An asparagine at the very end of the target chain marked this binding site, beside a helical surface bearing aliphatic and aromatic side chains. The target was an MbcA/ParS/Xre antitoxin family protein from Paenibacillus, or possibly one domain of it, and the binder was a helical miniprotein of 84 residues.

Target sequence: MSDIYDIYGEKYNKDSWQKFVDIHQELYDPIDPLLKTKMSQTTIPKDIQIVLLAKLGEYTFQWIERTIPALDHQTPLSYLQTEQGTNALRAAIMRMPN

Starting binder sequence: SLKRELNSFADQYLKAKTHEESQAVFAGLVLYAKKVKDEKDKATLKKVYDDMRAMTKQFVKEEEPLQEVNREMAKILRKYAKLQ

Predicted complex (target, then binder):
Amino acid sequence: MSDIYDIYGEKYNKDSWQKFVDIHQELYDPIDPLLKTKMSQTTIPKDIQIVLLAKLGEYTFQWIERTIPALDHQTPLSYLQTEQGTNALRAAIMRMPN
Amino acid sequence: SLKRELNSFADQYLKAKTHEESQAVFAGLVLYAKKVKDEKDKATLKKVYDDMRAMTKQFVKEEEPLQEVNREMAKILRKYAKLQ
Repeated sequence: MSDIYDIYGEKYNKDSWQKFVDIHQELYDPIDPLLKTKMSQTTIPKDIQIVLLAKLGEYTFQWIERTIPALDHQTPLSYLQTEQGTNALRAAIMRMPN
Repeated sequence: SLKRELNSFADQYLKAKTHEESQAVFAGLVLYAKKVKDEKDKATLKKVYDDMRAMTKQFVKEEEPLQEVNREMAKILRKYAKLQ
């Protein structure tokens, strides 16, 4: 039983997420175009790409493959397999440090 | 002045008790930085962001508590305020 999907899914708010993306856009825009190109070659949704590069830069590419305790010891990439998991990942990202 | 604003944001980080409050401080910094026109000040703010990103990477790896994160963000802001 994975309460993590239920908790983060219930906390996901599309309007809050969009405001979060808008703030991070400012840090994303000056990021090295080579990193943006590498990120565009992944299957990660664009809004998540913006926030992850803004927050983690190049470390994003390691982070998405790590098993994360807060994600029920699964990888961020594994969450992206479903719409519910993708929204849960968005909610979890909003709880990262700023 | 940039010095005054950086110290103000540092004070706000130290007072923040929730993730929502910490995010609001960060959003305020971003909105302030967007309005800055002085090229030296812009360069300083870029260094602030670079240091904050490096610290965020460390905290994500170590899952540090919010209070520790806020203290370290304030230290970054005060470091650059002192250089002004």

At the start, the binder's second helix lay against target F20, I23, H24, E26 and L27, and its third helix reached target A54, K55, L56 and Y59. Residues from all four binder helices met the end of the target, from M94 to the terminal N98. All structures and binding outcomes described here were computed, and none was measured. Each step altered the template, meaning the best design up to that point, and was judged against it.

Step 1 changed H to G at position 19, in the binder's second helix, and left predicted binding about the same. The histidine had only grazed target R95, and glycine made similarly faint contact with target M94, R95 and M96. Nearby, binder E20 gained a salt bridge to target R95, while binder Q23 lost its hydrogen bond to the target M94 backbone. Such gains and losses may have cancelled out. The template kept H19.

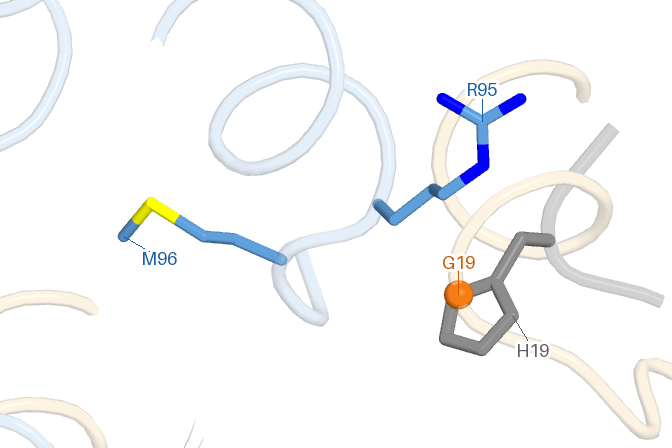
H to G at binder position 19, with the old side chain in gray, the new residue in orange and target R95 and M96 in blue. In every panel, a dashed line is a polar contact in that particular model; the text counts only contacts that most of the models share.

In step 2, Y to F at position 49 was predicted to boost binding. Both rings packed against target L27 from the third helix, so the contacts alone did not explain the gain. Phenylalanine is tyrosine without the hydroxyl, and a polar group with no partner may have been costly to bury beside a leucine. F49 was carried forward.

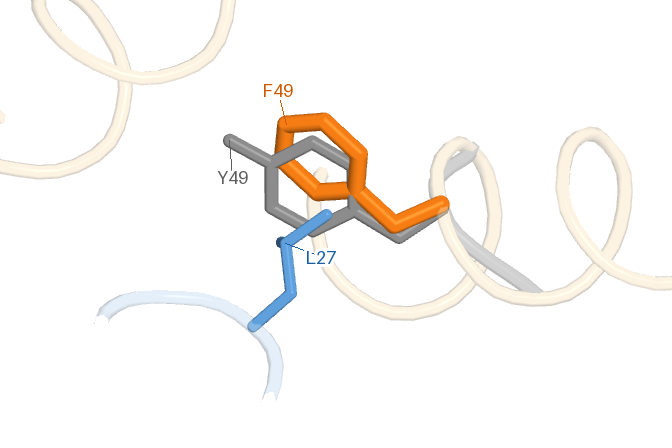
Y to F at binder position 49, beside target L27.

Step 3, F to H at position 26 in the second helix, was predicted to diminish binding. Phenylalanine had spanned target I23, H24, L27 and N98, whereas histidine held only N98. A hydrogen bond to the backbone of that asparagine also passed from binder Y13 to binder T56. The smaller, more polar ring probably covered the hydrophobic patch poorly, and the template retained F26.

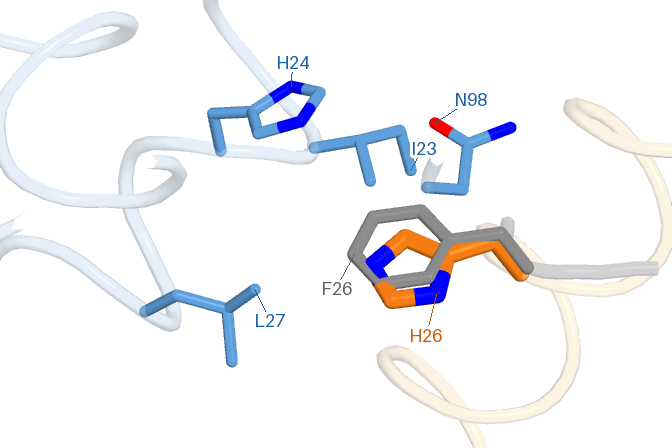
F to H at binder position 26, with target I23, H24, L27 and N98.

The substitution in step 4, K to V at position 57, was predicted to boost binding greatly. From the third helix, lysine had rested against target Y59. Valine kept that contact and added target L56, although binder Q23 slipped away from target F20. A compact nonpolar side chain plausibly fitted against the leucine and tyrosine without bringing a charge close to them. V57 joined the template.

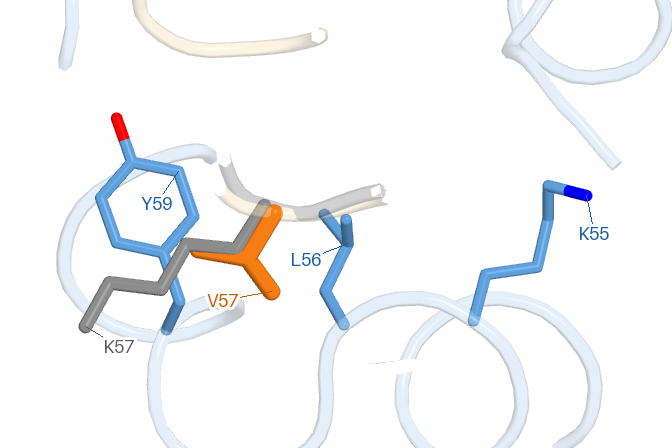
K to V at binder position 57, with target K55, L56 and Y59.

Step 5 introduced R to E at position 53, one helical turn away, and was predicted to diminish binding sharply. Arginine had hydrogen-bonded to the backbone of target A54 and lain along target K55 and L56. Glutamate preserved only the L56 contact. It is shorter, opposite in charge and unable to donate a hydrogen bond to a backbone carbonyl, which likely accounted for much of the loss. R53 stayed.

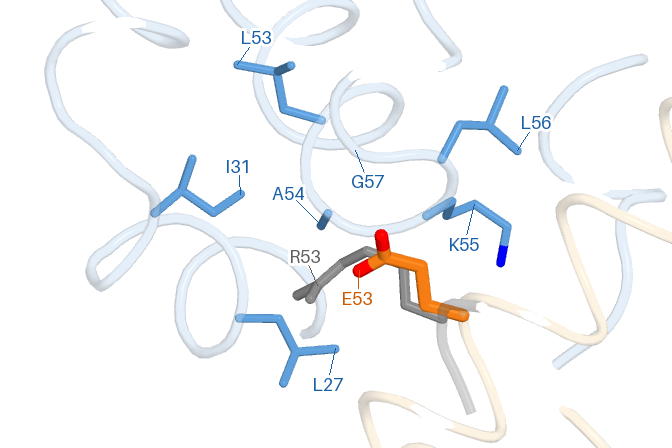
R to E at binder position 53, with target residues including A54, K55 and L56.

Step 6, K to E at position 3, made no appreciable difference to predicted binding. Neither side chain had a lasting contact with the target from this site in the first helix. The reversal of charge was presumably tolerated because it lay away from the interface, and the template was unchanged.

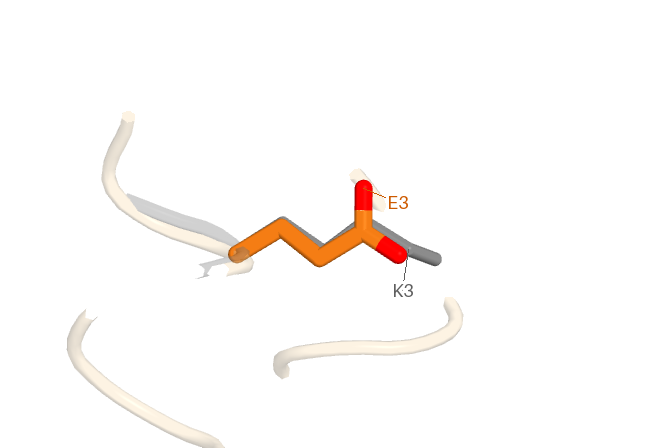
K to E at binder position 3, with no target residue near enough to be drawn.

Step 7 combined Q to W at position 23 with F to A at position 59, and the pair was predicted to boost binding. In the second helix, glutamine had hydrogen-bonded to the target M94 backbone and touched target N98. Tryptophan gave up that bond but spread across target F20, I23, H24 and N98. In the third helix, alanine still met target P97, as phenylalanine had. Binder H19 also gained a hydrogen bond to target N98, while binder M73 lost contact with it. The broad indole ring offered a plausible explanation, but neither substitution was tested alone. Both entered the template.

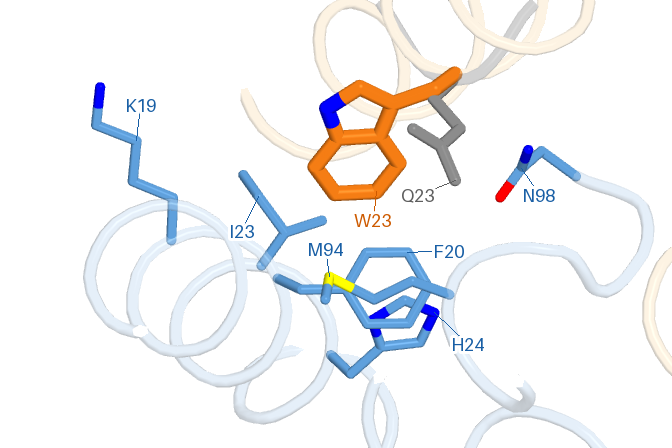
Q to W at binder position 23, with target F20, I23, H24, M94 and N98 among the residues drawn.

With K to Y at position 34 in step 8, predicted binding held steady. This lysine in the second helix had both packed against target E26 and formed a salt bridge with it. Tyrosine kept the packing alone, suggesting that the charge pair contributed little, as is common where water competes for the charges. The template kept K34.

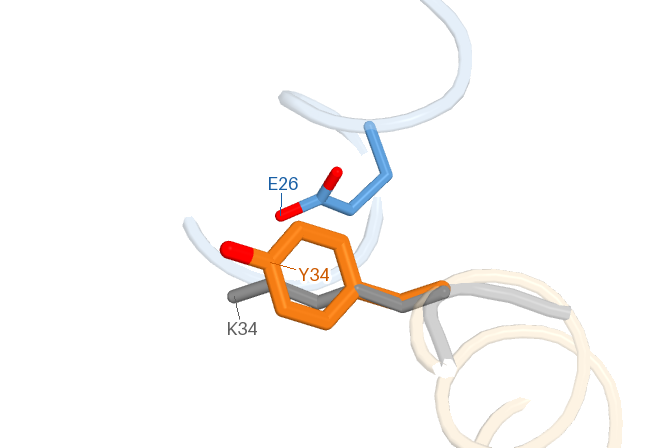
K to Y at binder position 34, beside target E26.

Step 9 made the substitution K to M at position 61, in the third helix, and was predicted neither to boost nor to diminish binding. Both side chains leaned on target Y59, and binder V60 picked up a contact with target M96. The hydrocarbon portion of lysine probably already supplied what methionine could offer the ring. The substitution was not retained.

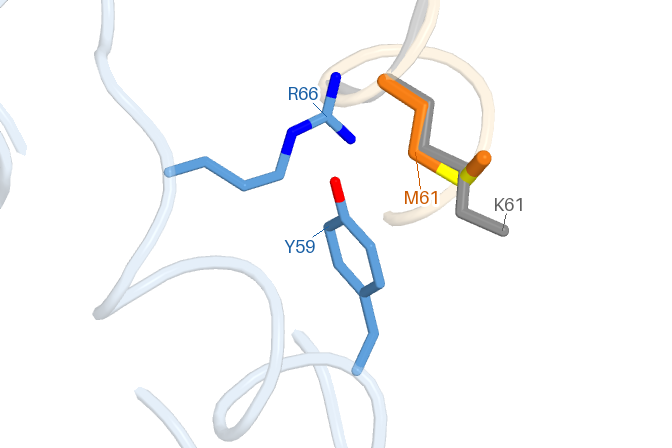
K to M at binder position 61, with target Y59 and R66.

Step 10 paired H to I at position 19 with V to L at position 57, a combination predicted to diminish binding. In this template, binder H19 hydrogen-bonded to target N98 and to the backbone of target M94, R95 and M96. Isoleucine could form no such side-chain bonds and simply packed against R95. Leucine at binder position 57 kept target Y59 but lost target L56, as did binder R53. A new salt bridge from binder E20 to target R95 evidently did not compensate. Either substitution could have been responsible, and neither was kept.

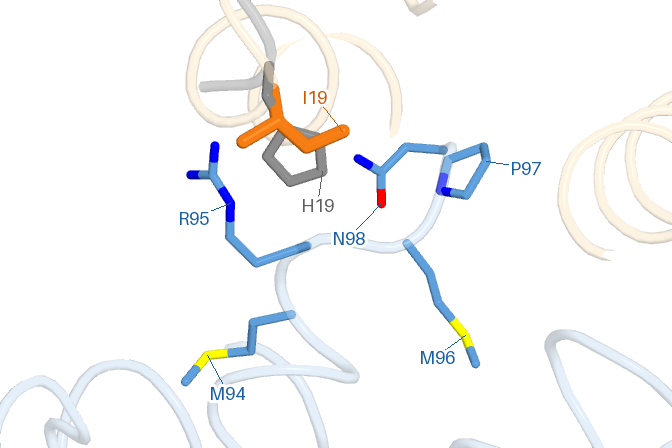
H to I at binder position 19, with target M94 through N98.

In step 11, F to M at position 26 and A to M at position 59 together left predicted binding about level. Binder M26 retained target I23, H24 and N98 but not L27, and binder M59 met target P97 just as alanine had. Binder W23 lost its contact with target N98. Methionine at position 26 preserved more of the packing than histidine had, suggesting that nonpolar bulk mattered more than a ring, although the second substitution clouded the comparison. The template stood.

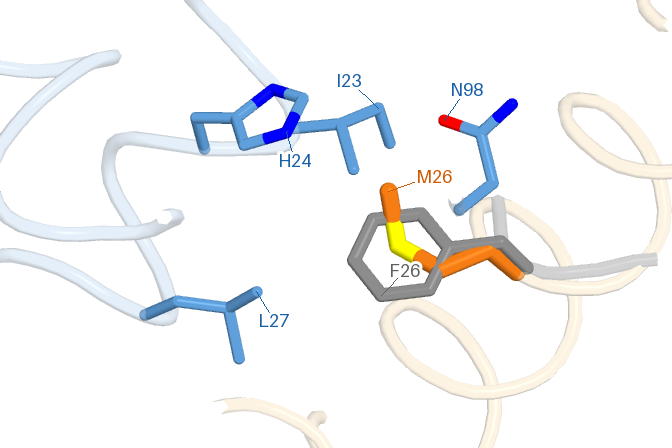
F to M at binder position 26, with target I23, H24, L27 and N98.

Step 12 placed E to W at position 63, in a binder loop, with essentially no effect on predicted binding. Glutamate had only brushed target P69, and tryptophan found no stable partner. A large hydrophobic side chain generally helps only when the backbone holds it against a complementary surface, which this loop apparently did not do. Binder E63 remained.

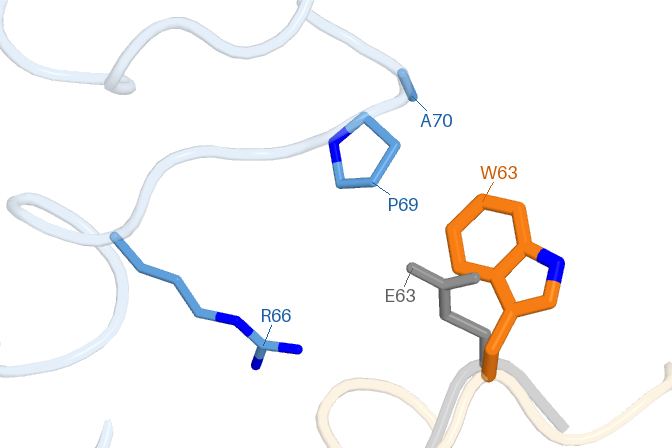
E to W at binder position 63, with target R66, P69 and A70.

H to S at position 19, in step 13, was predicted to leave binding much as it was. Serine gave up the histidine's hydrogen bonds to the end of the target and made only glancing contact with target M94, R95 and N98. Those bonds may have been worth little more than the bonds to water they replaced. This hinted that leucine at binder position 57 had caused the loss in step 10, though a penalty peculiar to isoleucine remained possible. H19 was retained.

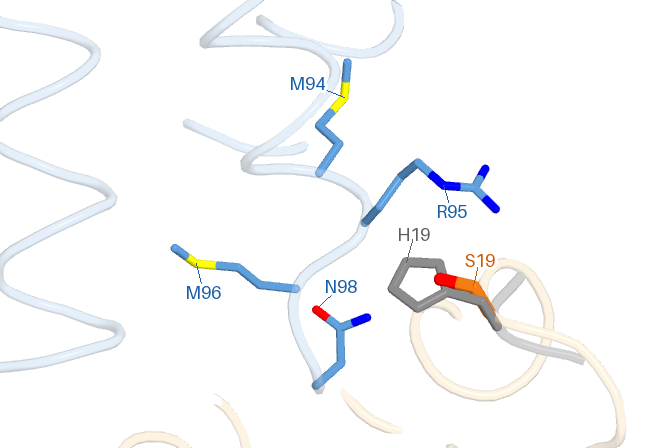
H to S at binder position 19, with target M94, R95, M96 and N98.

Step 14 brought together Y to L at position 13 and W to N at position 23, and predicted binding scarcely moved. In the first helix, tyrosine had packed against target N98 and bonded to its backbone, whereas leucine made no persistent contact. Asparagine kept only target F20 from the tryptophan's footprint but hydrogen-bonded to the target M94 backbone, as glutamine once had. Binder H19 lost hydrogen bonds, while binder E63 and M73 regained target P69 and N98, respectively. The new contacts may have offset the lost ones. Neither substitution was adopted.

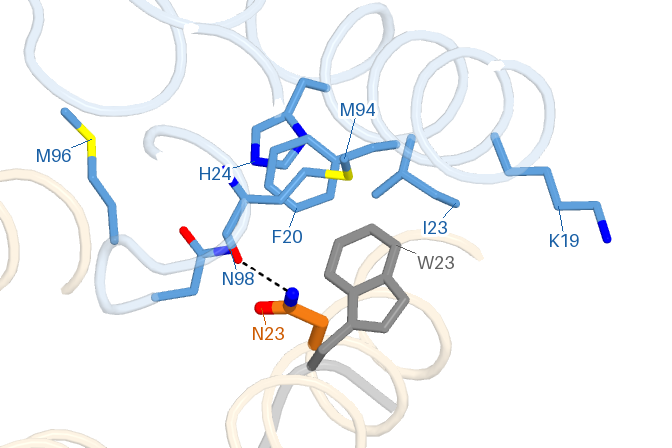
W to N at binder position 23, with target residues including F20, I23, H24, M94 and N98.

Step 15, K to H at position 34, was neutral for predicted binding. Histidine still packed against target E26 and replaced the salt bridge with a hydrogen bond. Lysine, tyrosine and histidine thus served about equally, implying that the kind of polar interaction mattered little here. The template again kept K34.

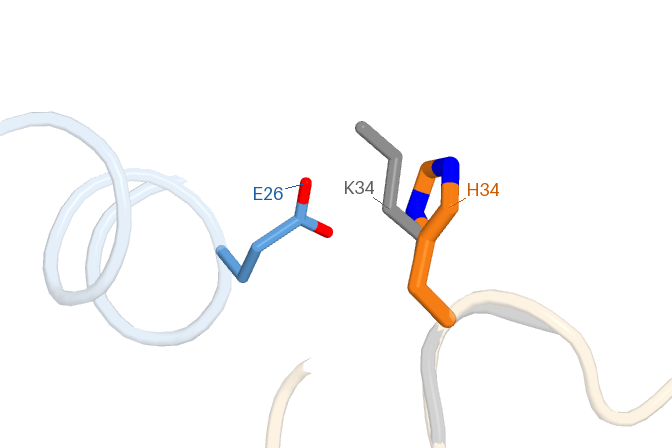
K to H at binder position 34, beside target E26.

After K to I at position 61 in step 16, predicted binding remained close to that of the template. Isoleucine lay against target Y59, as lysine and methionine had. Removing a lysine therefore brought no benefit here, unlike at binder position 57, perhaps because valine there had also reached target L56. Binder K61 stayed.

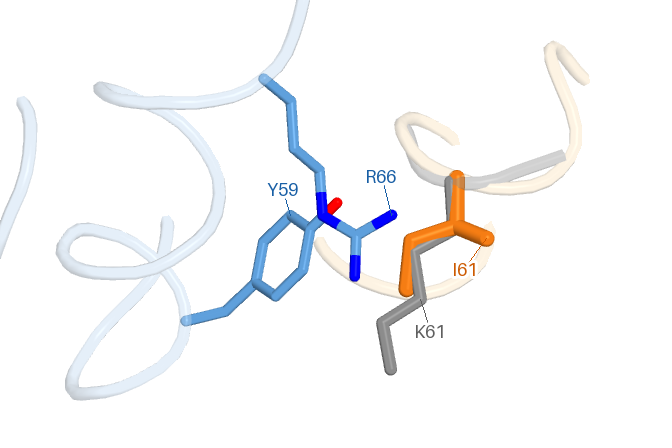
K to I at binder position 61, with target Y59 and R66.

Step 17 coupled W to N at position 23 with N to L at position 70 and produced no clear change in predicted binding. Binder N23 again traded broad packing for contact with target F20 and a bond to the target M94 backbone. Position 70, in the fourth helix, had no regular target contact with either side chain. Binder H19 lost hydrogen bonds, while binder T56 gained one to the target P97 backbone and binder V60 and E63 added packing. As in step 14, the interface seemed able to rearrange around a small polar residue. The template was left as it was.

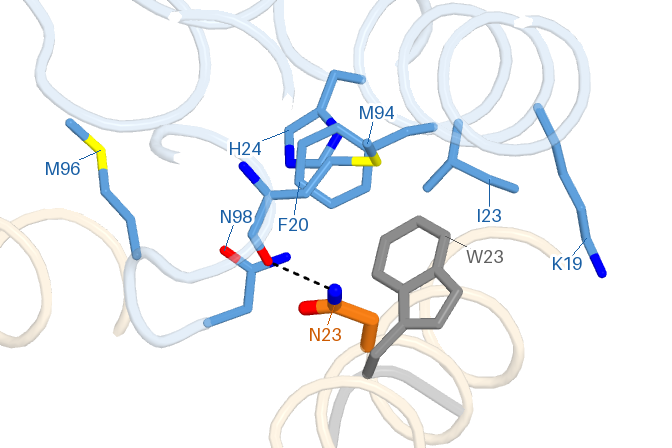
W to N at binder position 23, shown with target K19, F20, I23, H24, M94, M96 and N98.

The best design overall was the template established in step 7, carrying Q to W at position 23, Y to F at position 49, K to V at position 57 and F to A at position 59. Together these substitutions were predicted to boost binding greatly over the start, and the interface was modelled with confidence.

Final binder sequence: SLKRELNSFADQYLKAKTHEESWAVFAGLVLYAKKVKDEKDKATLKKVFDDMRAMTVQAVKEEEPLQEVNREMAKILRKYAKLQ

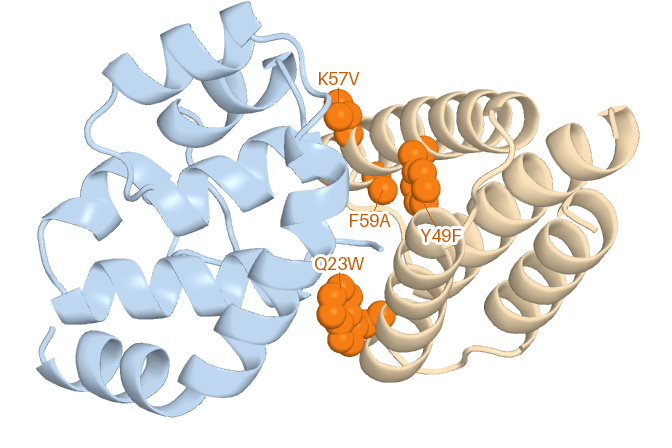
The whole final complex, with the target in pale blue, the binder in pale orange and the side chains that differ from the start as orange spheres.

The predictions favored a binder that combined well-fitted nonpolar side chains with an arginine at position 53 reaching the target A54 backbone. The clearest nonpolar preferences were valine at binder position 57, against target L56 and Y59, and phenylalanine at position 49, against target L27. Binder position 26 appeared to need hydrophobic bulk over target I23 and H24. Tryptophan at binder position 23 and alanine at 59 were favored as a pair, although alternatives at each were tolerated alongside other substitutions. Binder positions 34 and 61 accepted varied side chains, position 19 accepted small ones, and the substitutions at 3 and 63 offered nothing.

The predictions argued most strongly against glutamate at binder position 53 and lysine at 57. They also disfavored the more polar rings, histidine at 26 and tyrosine at 49, and the combination of isoleucine at 19 with leucine at 57.